How can a small protein grip a surface that mixes greasy side chains, charged groups and the edge of a strand? Nonpolar groups need a close fit, while charges and backbone groups need partners to replace the water they give up. That is the problem posed by the Rho termination factor N-terminal domain-containing protein from Picrophilus oshimae, where a 74-residue minibinder lays a helix against a helical face and a strand alongside a target strand.

Target sequence, possibly one domain of the protein: MSDKKAREMVNILRYLARKIEENPELCDIIKINISYQGHEKDINVFKMYSENRMDELYGMDLESLKYIMKKYNIRSTRGMDKNDMINAIKSSIEKKYKKGSSFMR

Starting binder: HRLSIYLYAKLPPEGPGLEEKRRRRTRSVLRALRGLATAIEAGDIEAMERILRDFPRAARGVGAEASASLTVNQ

All structures and changes in binding described here are predictions, not measurements. Each design is built on and compared with the baseline, the best binder so far, which is initially the starting sequence. Substitutions are always in the binder.

## Design 1: position 22

Binder Arg22, in the helix, forms a salt bridge with target Asp28. What does p.Arg22Gln do?

Result: Predicted affinity is lower, and the baseline stays. The complex cannot be modelled with confidence, so the new contacts are unknown. Glutamine can hydrogen-bond but is uncharged, so losing the attraction to Asp28 is a plausible cause.

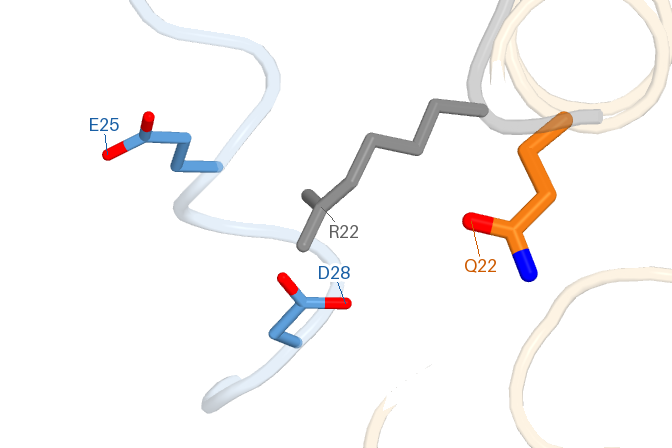
The p.Arg22Gln variant laid onto the baseline pose near target Glu25 and Asp28, with the old side chain gray, the new one orange and target residues blue. Dashes in these pictures mark polar contacts in a single prediction; the text goes by what most predictions agree on, which may be fewer bonds.

## Design 2: position 37

Binder Ala37 rests against Val10, Leu13 and Arg14 of the target helix. How does the larger side chain of p.Ala37Leu fare?

Result: Predicted affinity is much lower, with no reliable pose, and alanine is kept. The helices probably approach so closely here that a methyl group fits where leucine would push them apart.

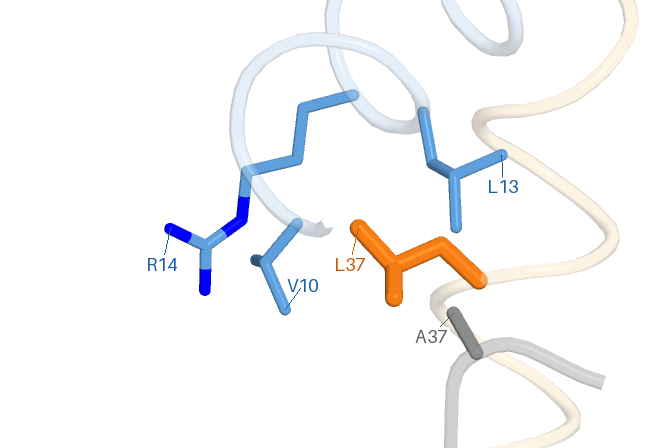
The p.Ala37Leu substitution beside target Val10, Leu13 and Arg14.

## Design 3: position 37 again

With p.Ala37Phe, an aromatic ring replaces the same methyl group facing target Val10, Leu13 and Arg14. What follows?

Result: This design also has lower predicted affinity and an uncertain pose, so Ala37 remains. Crowding could explain both replacements, although the larger phenylalanine costs less than leucine, so volume cannot be the whole explanation.

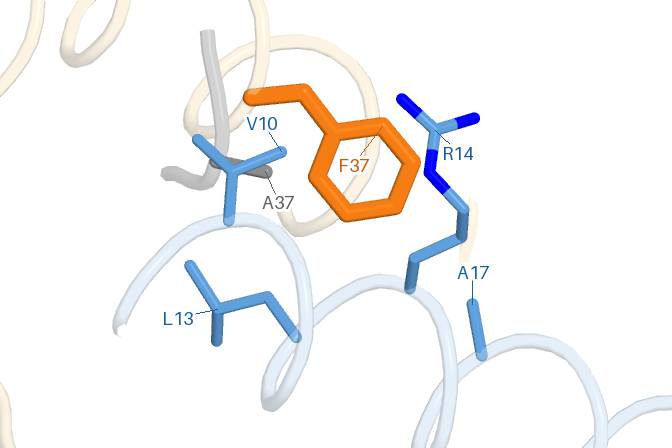
The p.Ala37Phe substitution with target Val10, Leu13, Arg14 and Ala17.

## Design 4: positions 25 and 30

In the binder helix, Arg25 touches target Cys27 and pairs with Asp28, while Leu30 lies against target Ala17, Ile20 and Glu21. What happens with p.Arg25Lys and p.Leu30Trp together?

Result: Predicted affinity falls sharply, and neither is adopted. No trustworthy pose emerges. Lysine preserves the charge, whereas tryptophan adds considerable bulk, making crowding at position 30 a reasonable suspicion, but the two effects cannot be separated.

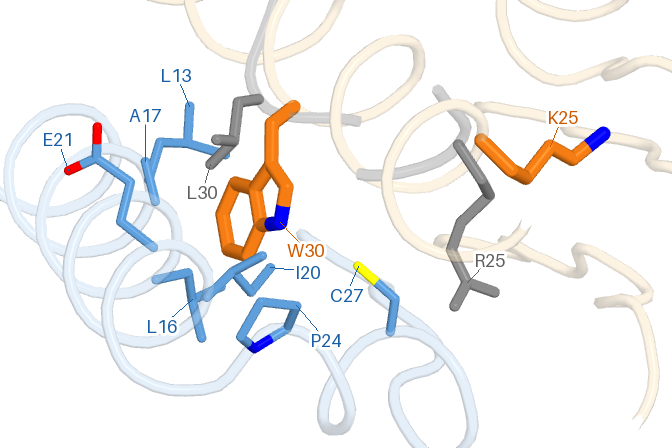
The p.Leu30Trp and p.Arg25Lys variant laid onto the baseline pose, near target residues including Ala17, Ile20, Glu21 and Cys27.

## Design 5: positions 3 and 34

Binder Leu3, in the strand, makes a backbone hydrogen bond with target Tyr36. Binder Arg34, in the helix, contacts target Ala17 and forms a salt bridge with Glu21. What is the effect of combining p.Leu3Ala and p.Arg34Met?

Result: The pair gives much lower predicted affinity and is dropped. The binder's placement is uncertain. Alanine offers less nonpolar surface and favors strands less, while methionine cannot form a salt bridge; either or both could matter.

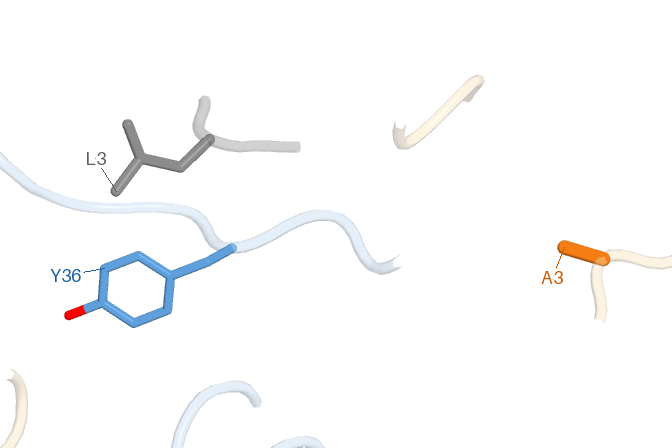
The p.Leu3Ala substitution near target Tyr36, with the variant laid onto the baseline pose.

## Design 6: position 11

Binder Leu11 sits in a loop just after the strand and has no consistent contact with the target. What comes of p.Leu11His?

Result: Predicted affinity is higher, and this becomes the baseline. His11 only grazes target Asp28, but the binder shifts and its strand pairs differently. Backbone hydrogen bonds from binder Leu3 and Ile5 to target Tyr36 and Ile34 give way to bonds from binder Arg2 and Ser4 to target Gln37 and Ser35. A polar residue may suit this loop better, though its faint contact does not explain the gain.

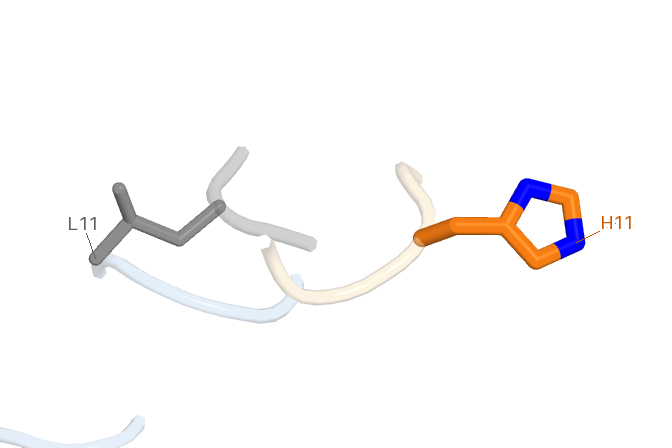
The p.Leu11His substitution, with the old binder laid onto the new pose and no target residue close enough to draw.

## Design 7: position 7

Binder Leu7 extends from the strand to touch target Ile32. How does p.Leu7Met compare?

Result: The design has lower predicted affinity, so leucine stays. The pose moves, and Met7 contacts target Leu16 instead. Branched leucine may fit against Ile32 more snugly than a longer, more flexible chain.

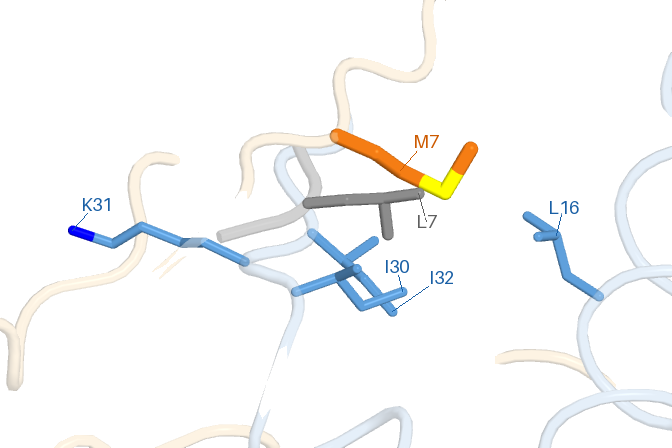
The p.Leu7Met substitution among target Leu16, Ile30, Lys31 and Ile32.

## Design 8: position 34

In the current baseline, binder Arg34 still forms its salt bridge with target Glu21. What does p.Arg34Ile change?

Result: Predicted affinity drops, and arginine is retained. Ile34 of the binder makes only glancing contact with target Ala17 and Glu21. The likely loss is arginine's long reach and its particular way of engaging a carboxylate.

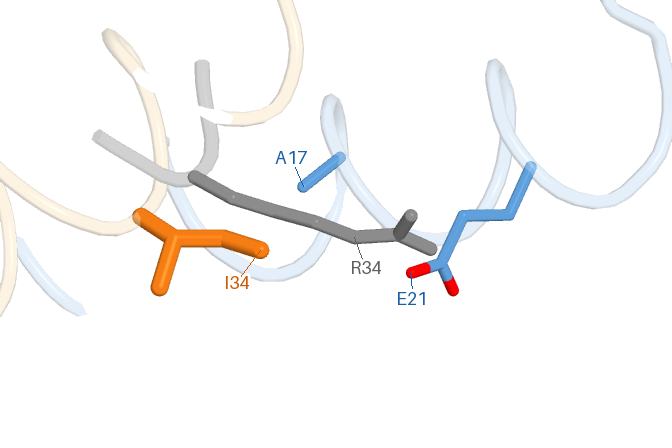
The p.Arg34Ile substitution opposite target Ala17 and Glu21.

## Design 9: position 64

Binder Ala64 lies in a loop with no lasting target contact. What is the outcome of p.Ala64Asn?

Result: Lower affinity is predicted, and the baseline is unchanged. Asn64 makes no regular contact either, so the interface offers no explanation. An effect on the binder's own fold is possible.

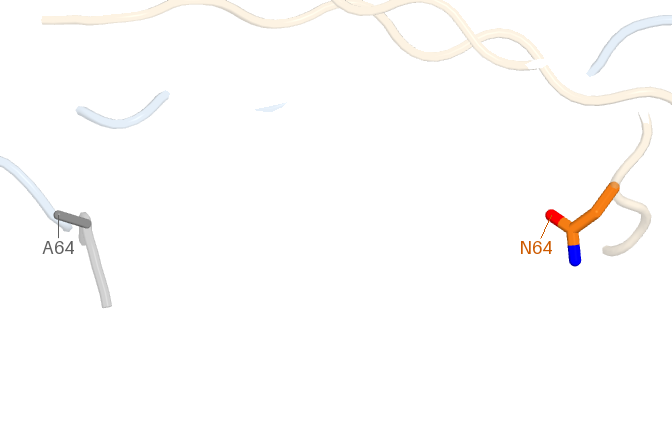
The p.Ala64Asn substitution, with the old binder laid onto the new pose and no target residue within drawing distance.

## Design 10: position 40

Binder Ile40, far along the helix, touches target Ala6 and Val10. What does its isomer do in p.Ile40Leu?

Result: Predicted affinity is essentially unchanged, and Ile40 stays. Leu40 keeps those contacts and reaches target Met9, but binder Leu36 loses contact with target Leu13, and binder Ala37 with target Val10. The gain and losses may cancel.

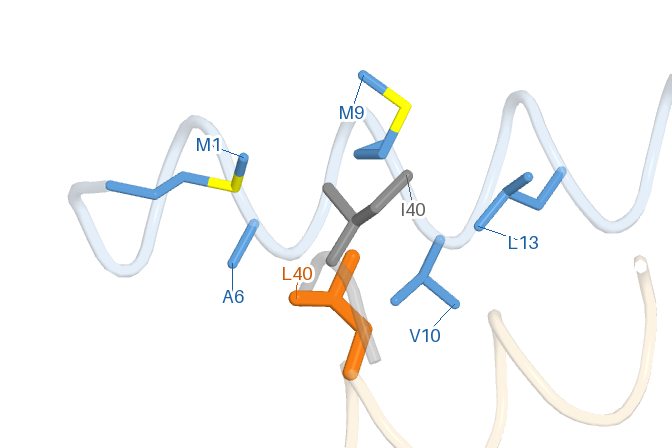
The p.Ile40Leu substitution with target Met1, Ala6, Met9, Val10 and Leu13.

## Design 11: positions 25 and 26

Binder Arg25 forms a salt bridge with target Asp28, and its neighbor Thr26 touches target Pro24. How do p.Arg25Leu and p.Thr26Val perform together?

Result: Predicted affinity rises, and both join His11 in the baseline. Leu25 contacts target Cys27, while Val26 contacts Pro24 and Cys27. The binder shifts again, restoring the backbone bonds from its Leu3 and Ile5 in place of those from Arg2 and Ser4. Nonpolar cover for this proline and cysteine may outweigh the lost salt bridge, but neither substitution can be credited alone.

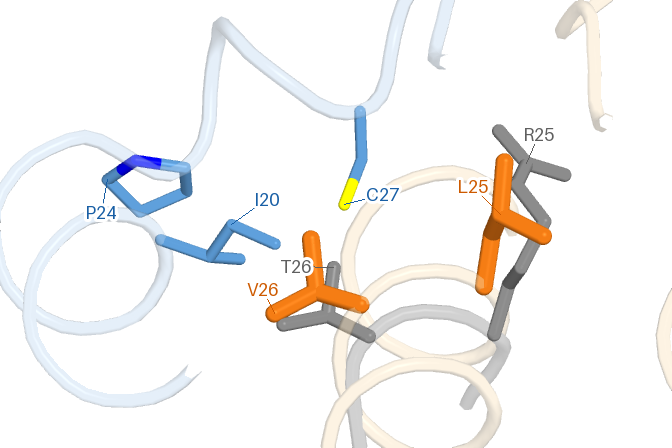
The p.Thr26Val and p.Arg25Leu substitutions near target Ile20, Pro24 and Cys27, with the old binder laid onto the new pose.

## Design 12: position 26

Binder Val26 now sits against target Pro24 and Cys27. What follows from p.Val26Gly?

Result: A large fall in predicted affinity leaves valine in place. The variant has no dependable pose. Glycine removes the side chain and tends to destabilize helices, so both packing and local structure may suffer.

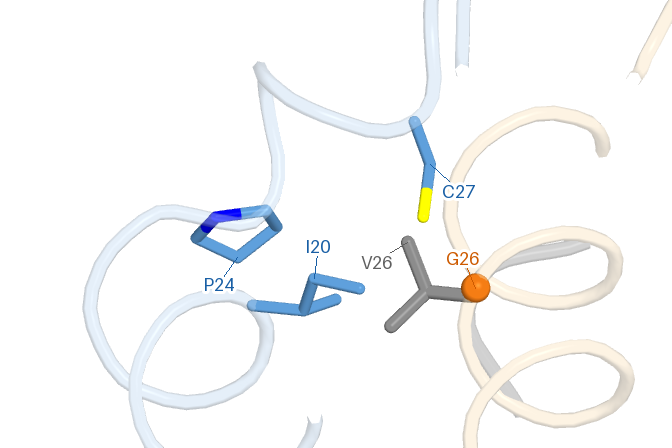
The p.Val26Gly variant laid onto the baseline pose beside target Ile20, Pro24 and Cys27.

## Design 13: position 34 again

Binder Arg34 touches target Ala17 and pairs with Glu21. How does another positive residue fare in p.Arg34Lys?

Result: Predicted affinity is far lower, and Arg34 stays. Lysine keeps both interactions. Elsewhere, binder Leu33 loses target Ile32, while binder Val29 gains target Ile30. These changes hardly explain so large a drop. Together with the isoleucine result, it suggests that arginine's flat guanidinium group supplies something beyond charge.

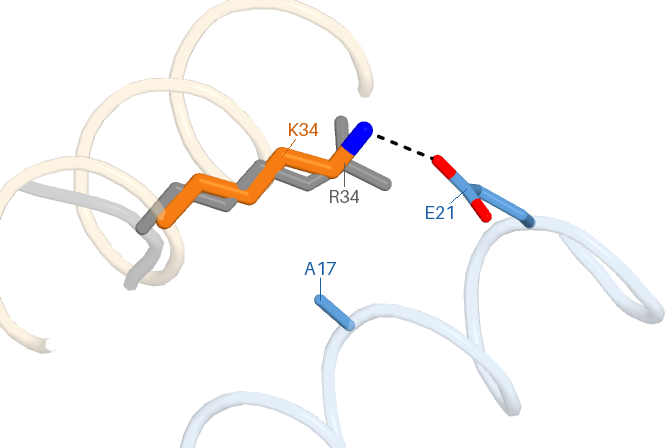
The p.Arg34Lys substitution opposite target Ala17 and Glu21.

## Design 14: position 30

Binder Leu30 nestles against target Ala17, Ile20 and Glu21. What is the effect of p.Leu30Ile?

Result: The design is set aside, with much lower predicted affinity. The new isoleucine touches Ile20 and Glu21 but misses Ala17. Binder Lys10 also loses target Ile29, while binder Val29 gains target Ile30. Since the isomers are equal in size, this site probably depends on shape: isoleucine branches nearer the backbone.

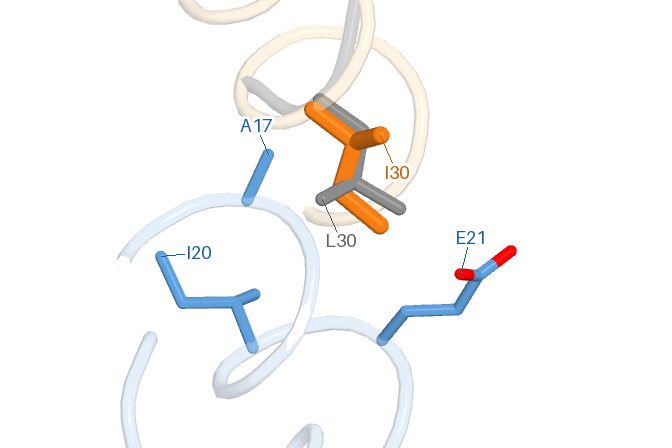
The p.Leu30Ile substitution near target Ala17, Ile20 and Glu21, with the old binder laid onto the new pose.

## Design 15: positions 10 and 36

Binder Lys10, at the end of the strand, lies against target Ile29, and binder Leu36, in the helix, brushes target Leu13. What do p.Lys10Arg and p.Leu36Ile do together?

Result: Predicted affinity declines steeply, and neither is carried forward. Arg10 only skims target Asp28 and Ile29. Ile36 settles against Leu13, but binder Leu3 loses contact with target Met1. Poorer packing at position 10 or isoleucine's weaker preference for helices could contribute; the pairing leaves the cause open.

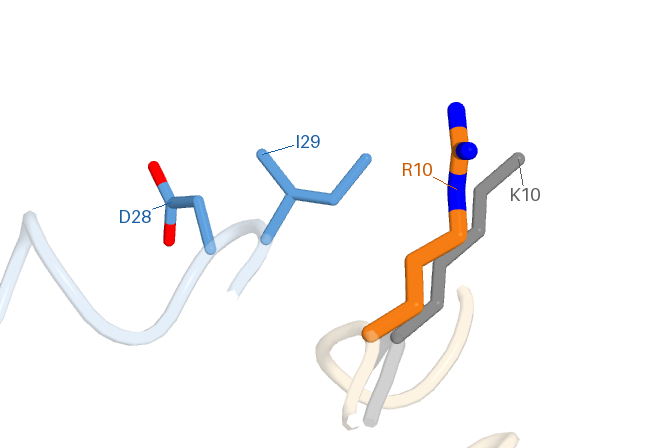
The p.Lys10Arg substitution near target Asp28 and Ile29, with the old binder laid onto the new pose.

## Design 16: position 29

Binder Val29 touches target Cys27 from the helix. What happens with p.Val29Tyr?

Result: Much lower affinity is predicted, so valine remains. Tyr29 reaches target Ile20 and Ile32 as well as Cys27. However, binder Ala9 and His11 lose their backbone hydrogen bonds to target Ile30 and Asp28, and binder Lys10 loses target Ile29. The ring seems to win its contacts by prying the end of the strand away.

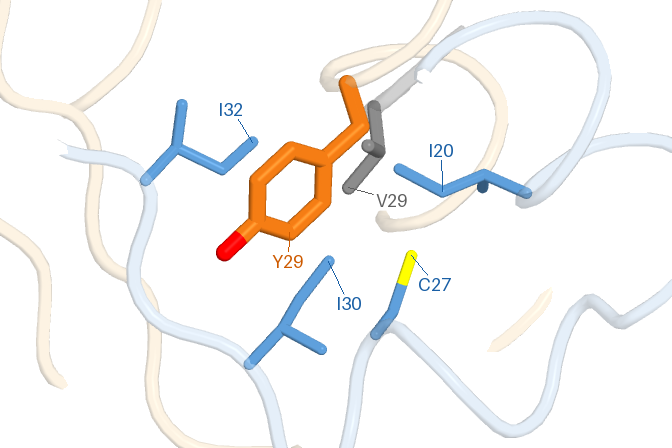
The p.Val29Tyr substitution among target Ile20, Cys27, Ile30 and Ile32.

## Design 17: position 41

Binder Glu41, in the helix, contacts target Val10 and forms a salt bridge with Arg14. How does p.Glu41Tyr fare?

Result: Predicted affinity is far lower, and glutamate is kept. The pose is too uncertain to assign contacts. Tyrosine removes the negative partner for Arg14 and adds bulk, either of which could be costly.

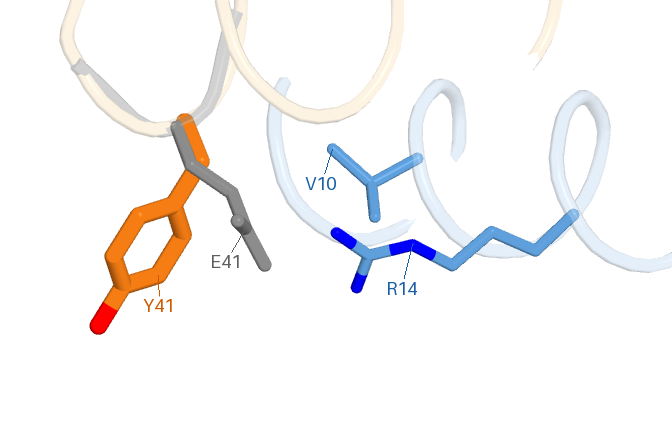
The p.Glu41Tyr variant laid onto the baseline pose near target Val10 and Arg14.

## Design 18: position 11 again

In the current baseline, binder His11 rests against target Asp28 and shares a backbone hydrogen bond with it. What does p.His11Arg do?

Result: Predicted affinity is higher, making this the new baseline. Arg11 keeps both interactions. Binder Arg34 adds packing against target Glu21, while binder Lys10 and Ala37 lose target Ile29 and Val10, respectively. A positive charge near Asp28 may help, although Arg11 forms no salt bridge with it in the model.

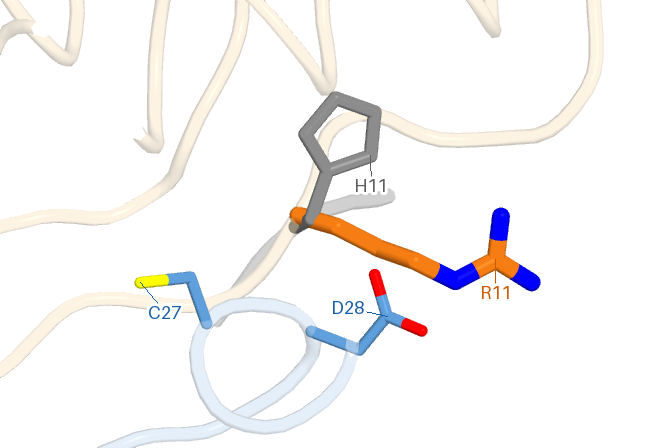
The p.His11Arg substitution beside target Cys27 and Asp28.

## The resulting binder

Design 18 is the best overall. It differs from the start by p.Leu11Arg, p.Arg25Leu and p.Thr26Val, and has much higher predicted affinity and a confidently modelled interface.

Final binder: HRLSIYLYAKRPPEGPGLEEKRRRLVRSVLRALRGLATAIEAGDIEAMERILRDFPRAARGVGAEASASLTVNQ

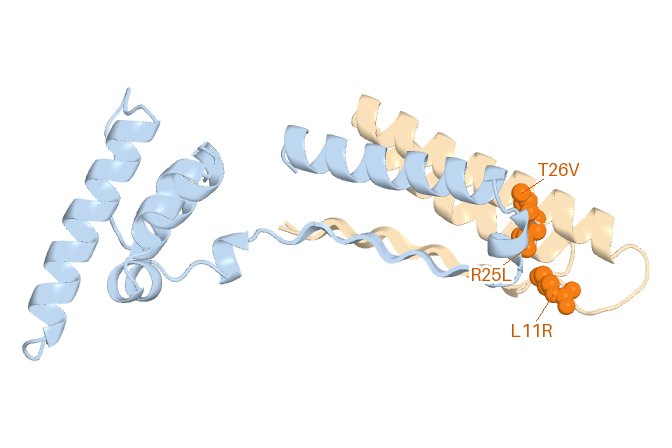
The final complex, with the target pale blue, the binder pale orange and the side chains that differ from the start shown as orange spheres.

## What this target wants

The predictions favor a binder strand paired along the target's edge, with backbone hydrogen bonds from binder positions 3, 5, 7, 9 and 11 to target Tyr36, Ile34, Ile32, Ile30 and Asp28. Leucine is preferred to methionine at position 7, and arginine does best of the residues tried at 11.

Along the binder helix, they favor closely fitted nonpolar side chains: Val26 and Val29 at the target's Pro24 and Cys27 patch, Leu30 against Ala17 and Ile20, and small Ala37 against Leu13 and Arg14. Leu25 is supported only in combination with Val26 and has no steady contact in the final model. Binder Leu33 contacts target Leu16, Ala17 and Ile32 but is untested, while position 40 accepts isoleucine or leucine.

The favored charge pairs are binder Arg22 with target Asp28, binder Arg34 with target Glu21, and binder Glu41 with target Arg14. The predictions argue against neutralizing these, adding bulk at 29 or 37, or placing glycine at 26. They also discourage treating similar residues as interchangeable: lysine at 34 and isoleucine at 30 both bring large losses in predicted affinity.